The target is the twitching motility protein PilT from Bacillota, or possibly one domain of it. The site spans a strand near the start of the chain, the helix that follows it, and the chain's far end, with a few neighboring residues.

Target sequence: MVRLIMGANGAGKTKQLIELIHTSVESESGSVVCIEPKGDMTYDVSYNVRLVNAGEYNVDSFDCLRGFLCGLYAGNYDISHVFVDNLCKIAGSTDLQAVETFLHWLDRFSEQNGVKFTVTISADEDTATEGMKQYI

The binder is a nanobody, numbered sequentially along its chain rather than by an antibody scheme.

Starting sequence: EVKLVESGGGLVQPGGSLRLSCAASGSISSLLFTGWYRQTPGKQRDLVADILRSGRAYYGDSVKGRFTISRDNTKNTVYLQMNSLKPEDTAVYYCYGLGKTGKLYWGQGTQVTVSS

Modelled complex:
């Protein structure tokens, strides 16, 4: 599963993500992970969620994020759901074609490993590429 | 505000079928994600099915191939077609939706009982 939440800054995407994280923790027996650019969610989520501050590990590209996700999963096969807050800030890119390519990779990774993904992007839905729309 | 109301639950024999409906009081097209969770007594809620605005659907492993989720924006309704029902499918089924403002809406639940 790959689900995409789009919207401008201040549109409530982080609150939407937090609500979904808490639902996932209550309904999934596997590990729930949230990846964010900074440690902004520490006091907003259950301690049962593994918060990952991508900035601490110098994740700054889609290539690095792909490797980072592979490493997380290789270290814990019990991961059932990964939430990614503010994808473009983590990857250091606003190129929506690169985002589409990454989401297609994420969809294959999800299918192969049985891991769910919910992702936020700070961009208006109207800017989505055609290939991104399947995940909205 | 959106209100979600489930219907279509009931008693059915193993191998039977049921169709659940989730009617929204507001525009269902304003919900980013909608779907179904279920809860068996003494267990946590499980994701049954999820449907995106694009119409792309996802299913829990235990229901994949037997259940079909669909969304009708003109009727403001989400459907769950449940085929080849098993005793293990006995649960309270909850409709849910994520609103654009970040509010998570839940229905009150409908009982499905699969028993001979």
């Amino acid at each position: 599963m790959v689900r995409l939440i789009m919207g401008a800054n201040g549109a409530g995407k982080t609150k939407q993500l937090i609500e979904l994280i808490h639902t996932s923790v209550e309904s999934e027996s596997g590990s729930v992970v949230c990846i964010e650019p900074k440690g902004d969610m520490t006091y907003d989520v259950s301690y049962n969620v593994r918060l990952v501050n991508a900035g601490e590990y110098n994740v700054d590209s889609f290539d690095c994020l792909r490797g980072f996700l592979c490493g997380l999963y290789a270290g814990n096969y019990d991961i059932s759901h990964v939430f990614v807050d503010n994808l473009c800030k983590i990857a250091g890119s606003t190129d929506l074609q690169a985002v589409e390519t990454f989401l297609h990779w994420l969809d294959r990774f999800s299918e192969q490993n049985g891991v769910k993904f919910t992702v936020t992007i700070s961009a208006d839905e109207d800017t989505a590429t055609e290939g991104m729309k399947q995940y909205i | 505000e959106v209100k979600l109301v489930e219907s279509g639950g009931g008693l059915v024999q193993p191998g039977g079928s049921l169709r659940l409906s989730c009617a929204a009081s507001g525009s269902i097209s304003s919900l980013l994600f909608t779907g179904w969770y279920r809860q068996t007594p003494g267990k946590q809620r499980d994701l049954v099915a999820d449907i995106l605005r694009s119409g792309r659907a996802y299913y829990g492993d235990s229901v994949k191939g037997r259940f079909t989720i669909s969304r009708d924006n003109t009727k403001n309704t989400v459907y769950l077609q449940m085929n080849s029902l098993k005793p293990e499918d006995t649960a309270v089924y909850y409709c849910y939706g994520l609103g654009k403002t970040g509010k998570l809406y839940w229905g009150q639940g409908t009982q499905v009982t699969v028993s001979s």

Every complex here is a computed model, and every binding outcome is a prediction drawn from those models. Each candidate is compared with the incumbent, the best design so far.

Is the D50N candidate predicted to be a poorer binder than the starting design? Yes, a far poorer one. Binder D50, in CDR2, forms a salt bridge with R3 on the target's first strand. Asparagine is similar in size but uncharged, and the candidate finds no reliable docking position, which suggests that the charge matters.

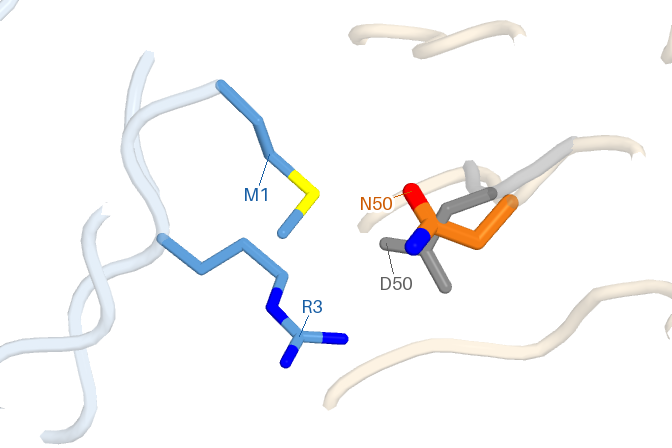
D50N laid onto the earlier design's pose, with the old side chain in gray, the new one in orange, and target M1 and R3 in blue. Throughout, dashed lines are the polar contacts of just the one model drawn; some don't hold up in repeat predictions, and the text doesn't count them.

How does L98I stack up against the incumbent on predicted binding? Far behind it. Binder L98, in CDR3, rests against Q16 and L20 on the target helix, and isoleucine touches the same pair. The contacts do not explain the drop, though branching nearer the backbone may suit this loop poorly.

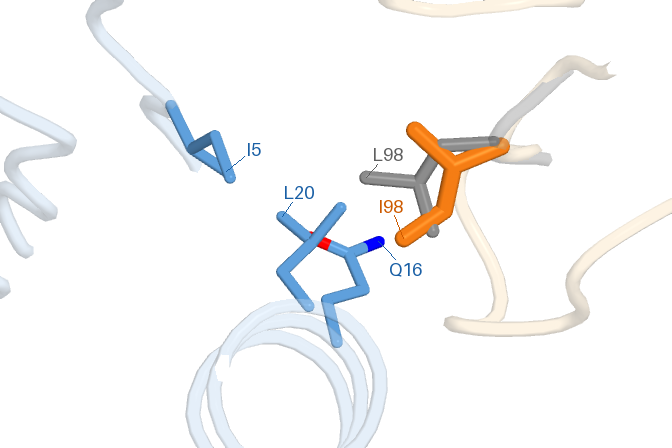
L98I with target I5, Q16 and L20.

Is Y58D worth making? Probably not, since binding is predicted to fall steeply. Binder Y58, in CDR2, lies against target M1 and hydrogen-bonds to the backbone of target V2. Aspartate keeps the M1 contact and trades that bond for a salt bridge with target R3. The pose shifts, however: binder F33 leaves target R3 and I5, and binder R53 loses its backbone bond with target I136. The new charge pair apparently cannot make up for the missing ring.

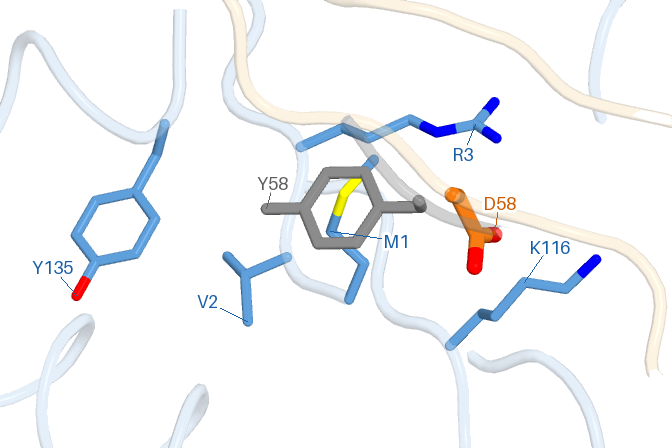
Y58D with target M1, V2, R3, K116 and Y135.

What is the verdict on T101S? Beneficial, by prediction, so this candidate becomes the incumbent. Binder T101, in CDR3, only grazes target Q16, and serine only grazes target K15 and Q16. The backbone of binder G99 even loses a hydrogen bond to target Q16. These contacts leave the gain unexplained, although shedding a methyl group may let the loop settle more comfortably.

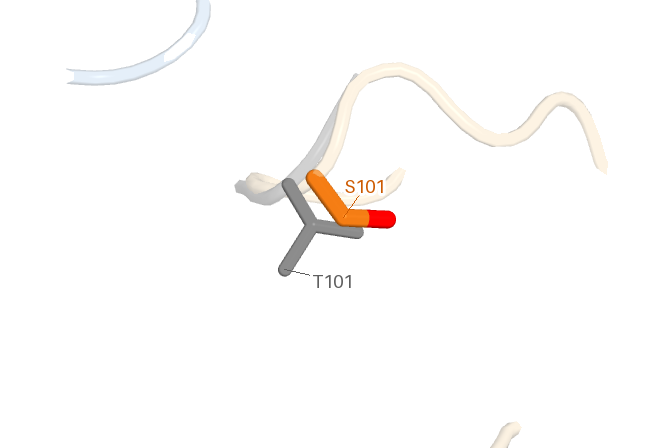
T101S, with no target residue near enough to draw.

Is Y58H tolerated without loss of predicted affinity? No, affinity is expected to drop. Histidine still meets target M1 but lacks tyrosine's bond to the target V2 backbone, and binder Y96 loses its hydrogen bond to target R3. The loss is milder than with aspartate, perhaps because a smaller ring preserves some of tyrosine's fit.

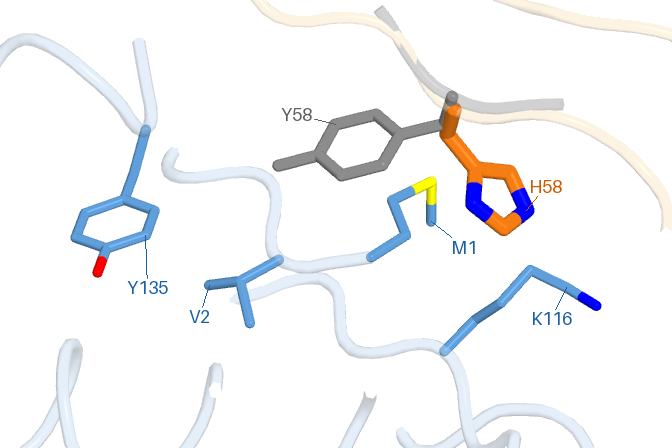
Y58H with target M1, V2, K116 and Y135.

Is the L52N candidate predicted to bind more poorly than the incumbent? Yes, much more poorly. Binder L52, in CDR2, nestles against target R3, Y135 and I136, spanning both ends of the target chain. Asparagine keeps only I136 of these, while adding hydrogen bonds to the backbone of target Q134 and I136. Neighboring binder R53 and S54 each lose a contact with target I136. Nonpolar bulk seems more valuable here than extra hydrogen bonds.

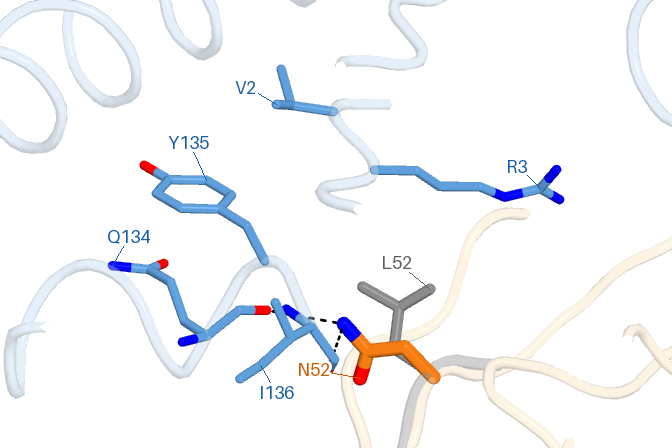
L52N with target V2, R3, Q134, Y135 and I136.

Where does R56I stand against the incumbent on modeled binding? Well behind it. Binder R56, in CDR2, makes a salt bridge with target D107 and a hydrogen bond to target Q134. Isoleucine's short, nonpolar side chain can make neither, which probably explains why no dependable complex emerges.

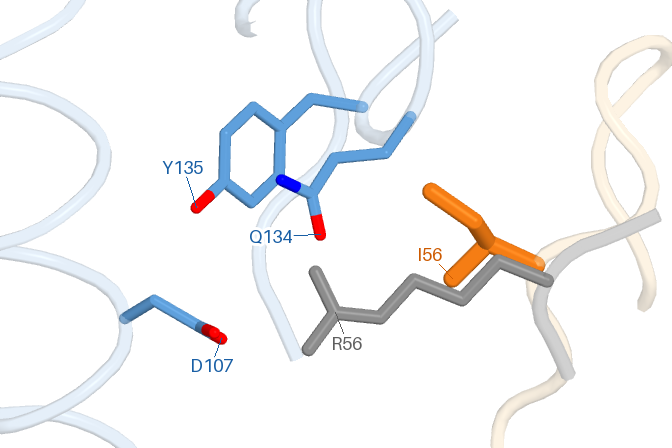
R56I laid onto the earlier design's pose, with target D107, Q134 and Y135.

Is S101D worth making? Not for binding, as essentially no change is expected, and the incumbent keeps its serine. Binder S101 brushes target K15 and Q16, whereas aspartate brushes only K15 and forms no salt bridge with it. The backbone bond from binder G99 to target Q16 returns without evident benefit. This position seems too peripheral for the added charge to count.

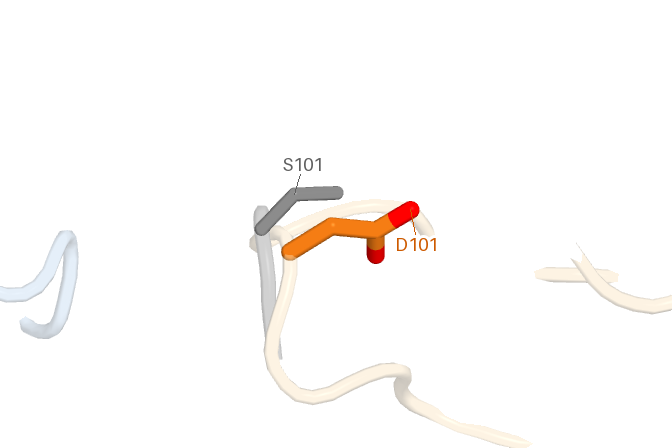
S101D, with no target residue close enough to appear.

What is the verdict on F33N? Strongly detrimental, according to the prediction. Binder F33, in CDR1, presses against target R3, I5 and L20, covering the place where strand meets helix. With asparagine, the binder's placement becomes uncertain. A small polar amide is probably a poor substitute for a broad ring on this largely nonpolar patch.

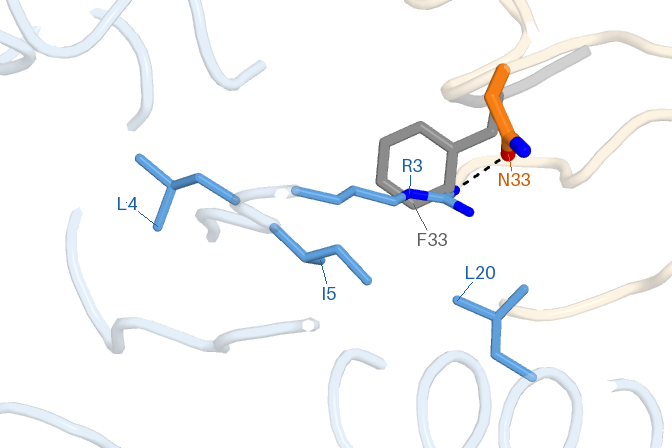
F33N with target R3, L4, I5 and L20.

Is Y58D tolerated without loss of predicted affinity now that the binder carries T101S? No, the expected loss is again large. Aspartate touches target M1 but bonds to neither V2 nor R3. Binder L52 gains contact with target M1, binder R56 leans on target Q134 instead of hydrogen-bonding to it, and binder Y96 loses its bond to target R3. The details differ between the aspartate models, so the missing tyrosine is the likeliest shared cause.

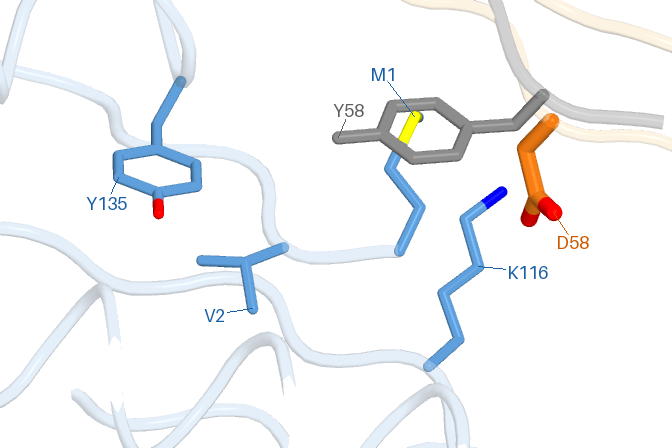
Y58D with target M1, V2, K116 and Y135.

Is D50N, made on the T101S background, predicted to be a poorer binder than the incumbent? Yes, by a wide margin. Removing the charge that pairs with target R3 once more leaves no trustworthy pose. The CDR3 mutation does not appear to ease the dependence on this salt bridge.

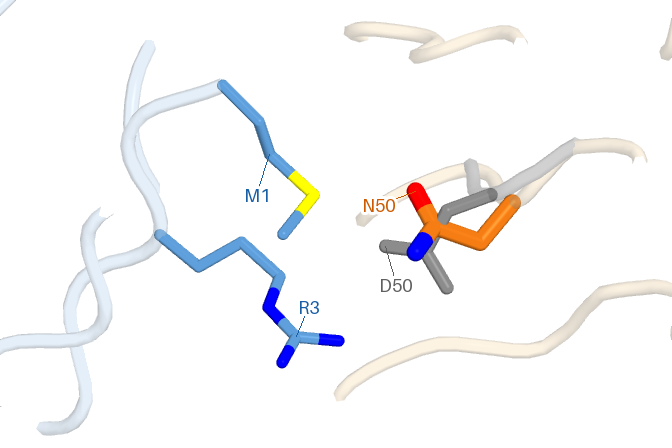
D50N overlaid on the earlier design's pose, with target M1 and R3.

How does R53A compare with the incumbent on predicted binding? It trails far behind. Binder R53, in CDR2, pairs with target E125 and lies against target I136. Alanine removes both the positive charge and the long aliphatic stem, and the model cannot place the binder with confidence. Either loss could be responsible.

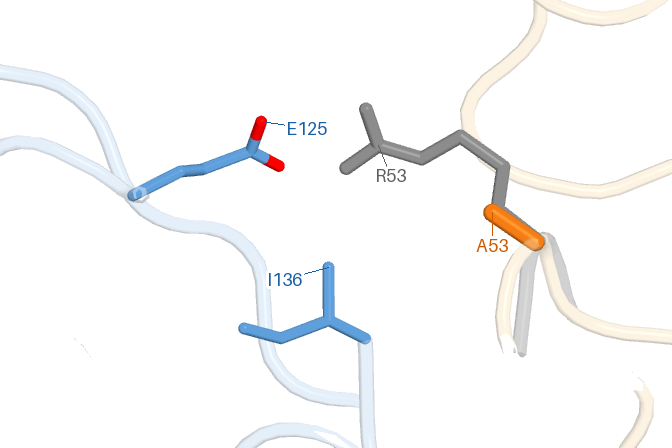
R53A with target E125 and I136.

Is Y96F worth making? Probably not, because binding is predicted to weaken. Binder Y96, at the base of CDR3, hydrogen-bonds to target R3. Phenylalanine keeps the ring but lacks the hydroxyl, and it makes no consistent contact with the target. The hydroxyl therefore seems useful, though less so than the charge on binder D50.

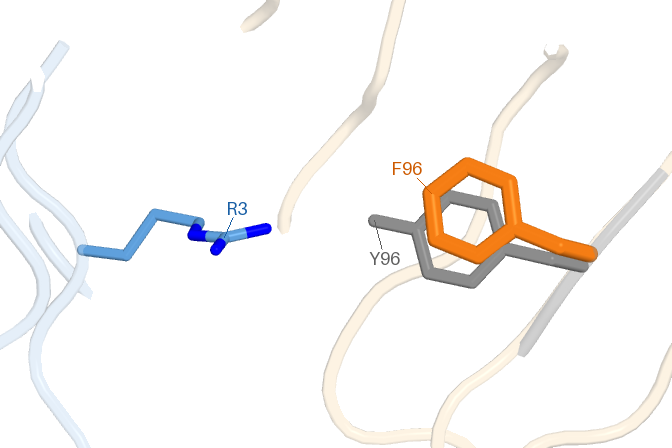
Y96F with target R3.

What is the verdict on R53V? Highly detrimental, in the prediction. Valine offers more nonpolar surface than alanine, yet it too yields no convincing pose in place of arginine's contacts with target E125 and I136. Together, the two mutations suggest a need for reach, positive charge or both.

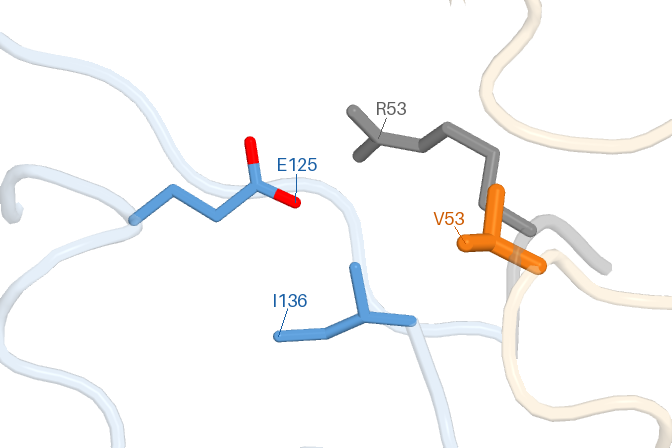
R53V with target E125 and I136.

Is G102L tolerated without loss of predicted affinity? Yes, and affinity is even expected to improve, making this the incumbent, with T101S retained. Binder G102, in CDR3, only skims target K15, Q16 and E19, whereas leucine settles against K13, Q16 and L17 on that helix. Binder L104 also gains contact with target L20. In exchange, binder L98 leaves target Q16 and L20, and binder Q44 leaves target E26. Covering more of the helix with nonpolar surface plausibly outweighs those losses.

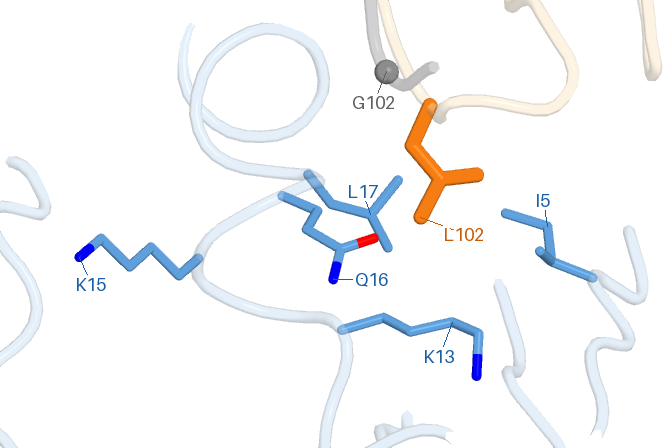
G102L with target I5, K13, K15, Q16 and L17.

Is the L104Y candidate predicted to be a poorer binder than the incumbent? Yes, it is poorer. Binder L104, in CDR3, sits against target E19 and L20, and tyrosine extends to T23 as well. Binder Q44 gains contacts with target E26 and the E28 backbone, and binder L98 returns to target L20. However, binder Y37 loses target T23 and binder L102 loses target L17. The larger ring may be displacing contacts that are worth more than those it brings.

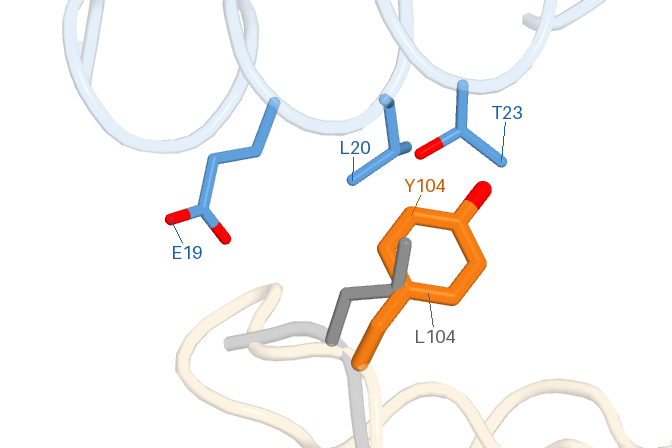
L104Y with target E19, L20 and T23.

How does D50S stack up against the incumbent on predicted binding? Far behind it. Serine, like asparagine, can hydrogen-bond but cannot form a salt bridge with target R3, and it likewise gives no credible docked arrangement. Both neutral replacements point to a need for negative charge, even with binder L102 in place.

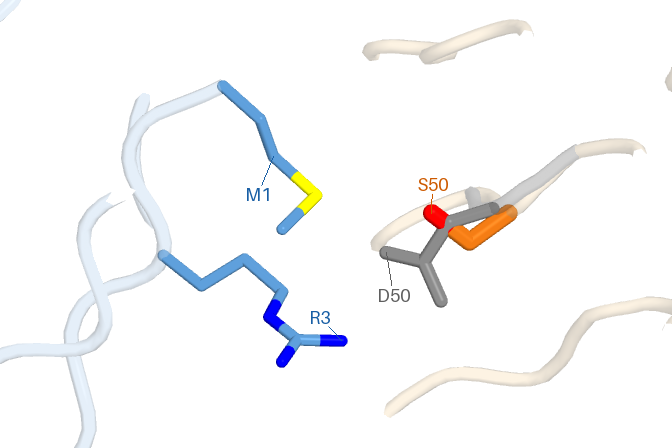
D50S laid onto the earlier design's pose, with target M1 and R3.

The best design overall is T101S+G102L, which is predicted to bind far better than the starting design and has a confidently modeled interface.

Final sequence: EVKLVESGGGLVQPGGSLRLSCAASGSISSLLFTGWYRQTPGKQRDLVADILRSGRAYYGDSVKGRFTISRDNTKNTVYLQMNSLKPEDTAVYYCYGLGKSLKLYWGQGTQVTVSS

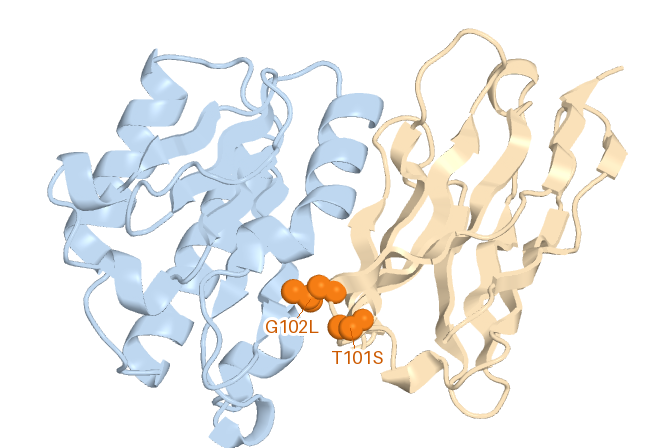
The whole final complex, with the target in pale blue, the binder in pale orange, and the side chains changed by T101S+G102L as orange spheres.

The predictions favor a binder that matches three charges through CDR2: an acid at position 50 for target R3, and arginines at 53 and 56 for target E125 and D107. Around these, they favor binder F33 over the patch formed by target R3, I5 and L20, and binder L52 against target R3, Y135 and I136. Tyrosine is preferred at binder positions 58 and 96, although their earlier hydrogen bonds are not evident in the final model, where Y58 rests on target M1 and K116.

Along the target helix, the predictions favor leucine at binder position 102, against target K13, Q16 and L17, with leucines kept at 98 and 104. Serine or aspartate serves about equally at binder position 101. In the final model, binder framework residues Y37 and W106 also cover target T23, and binder R45 pairs with target E26, but no candidate tests these positions.

The predictions argue against neutralizing the CDR2 charges, putting small polar side chains at binder positions 33, 52 or 58, dropping the hydroxyl at 96, or using isoleucine at 98 or tyrosine at 104. A new hydrogen bond or salt bridge is not expected to help much when it comes at the cost of the surrounding fit.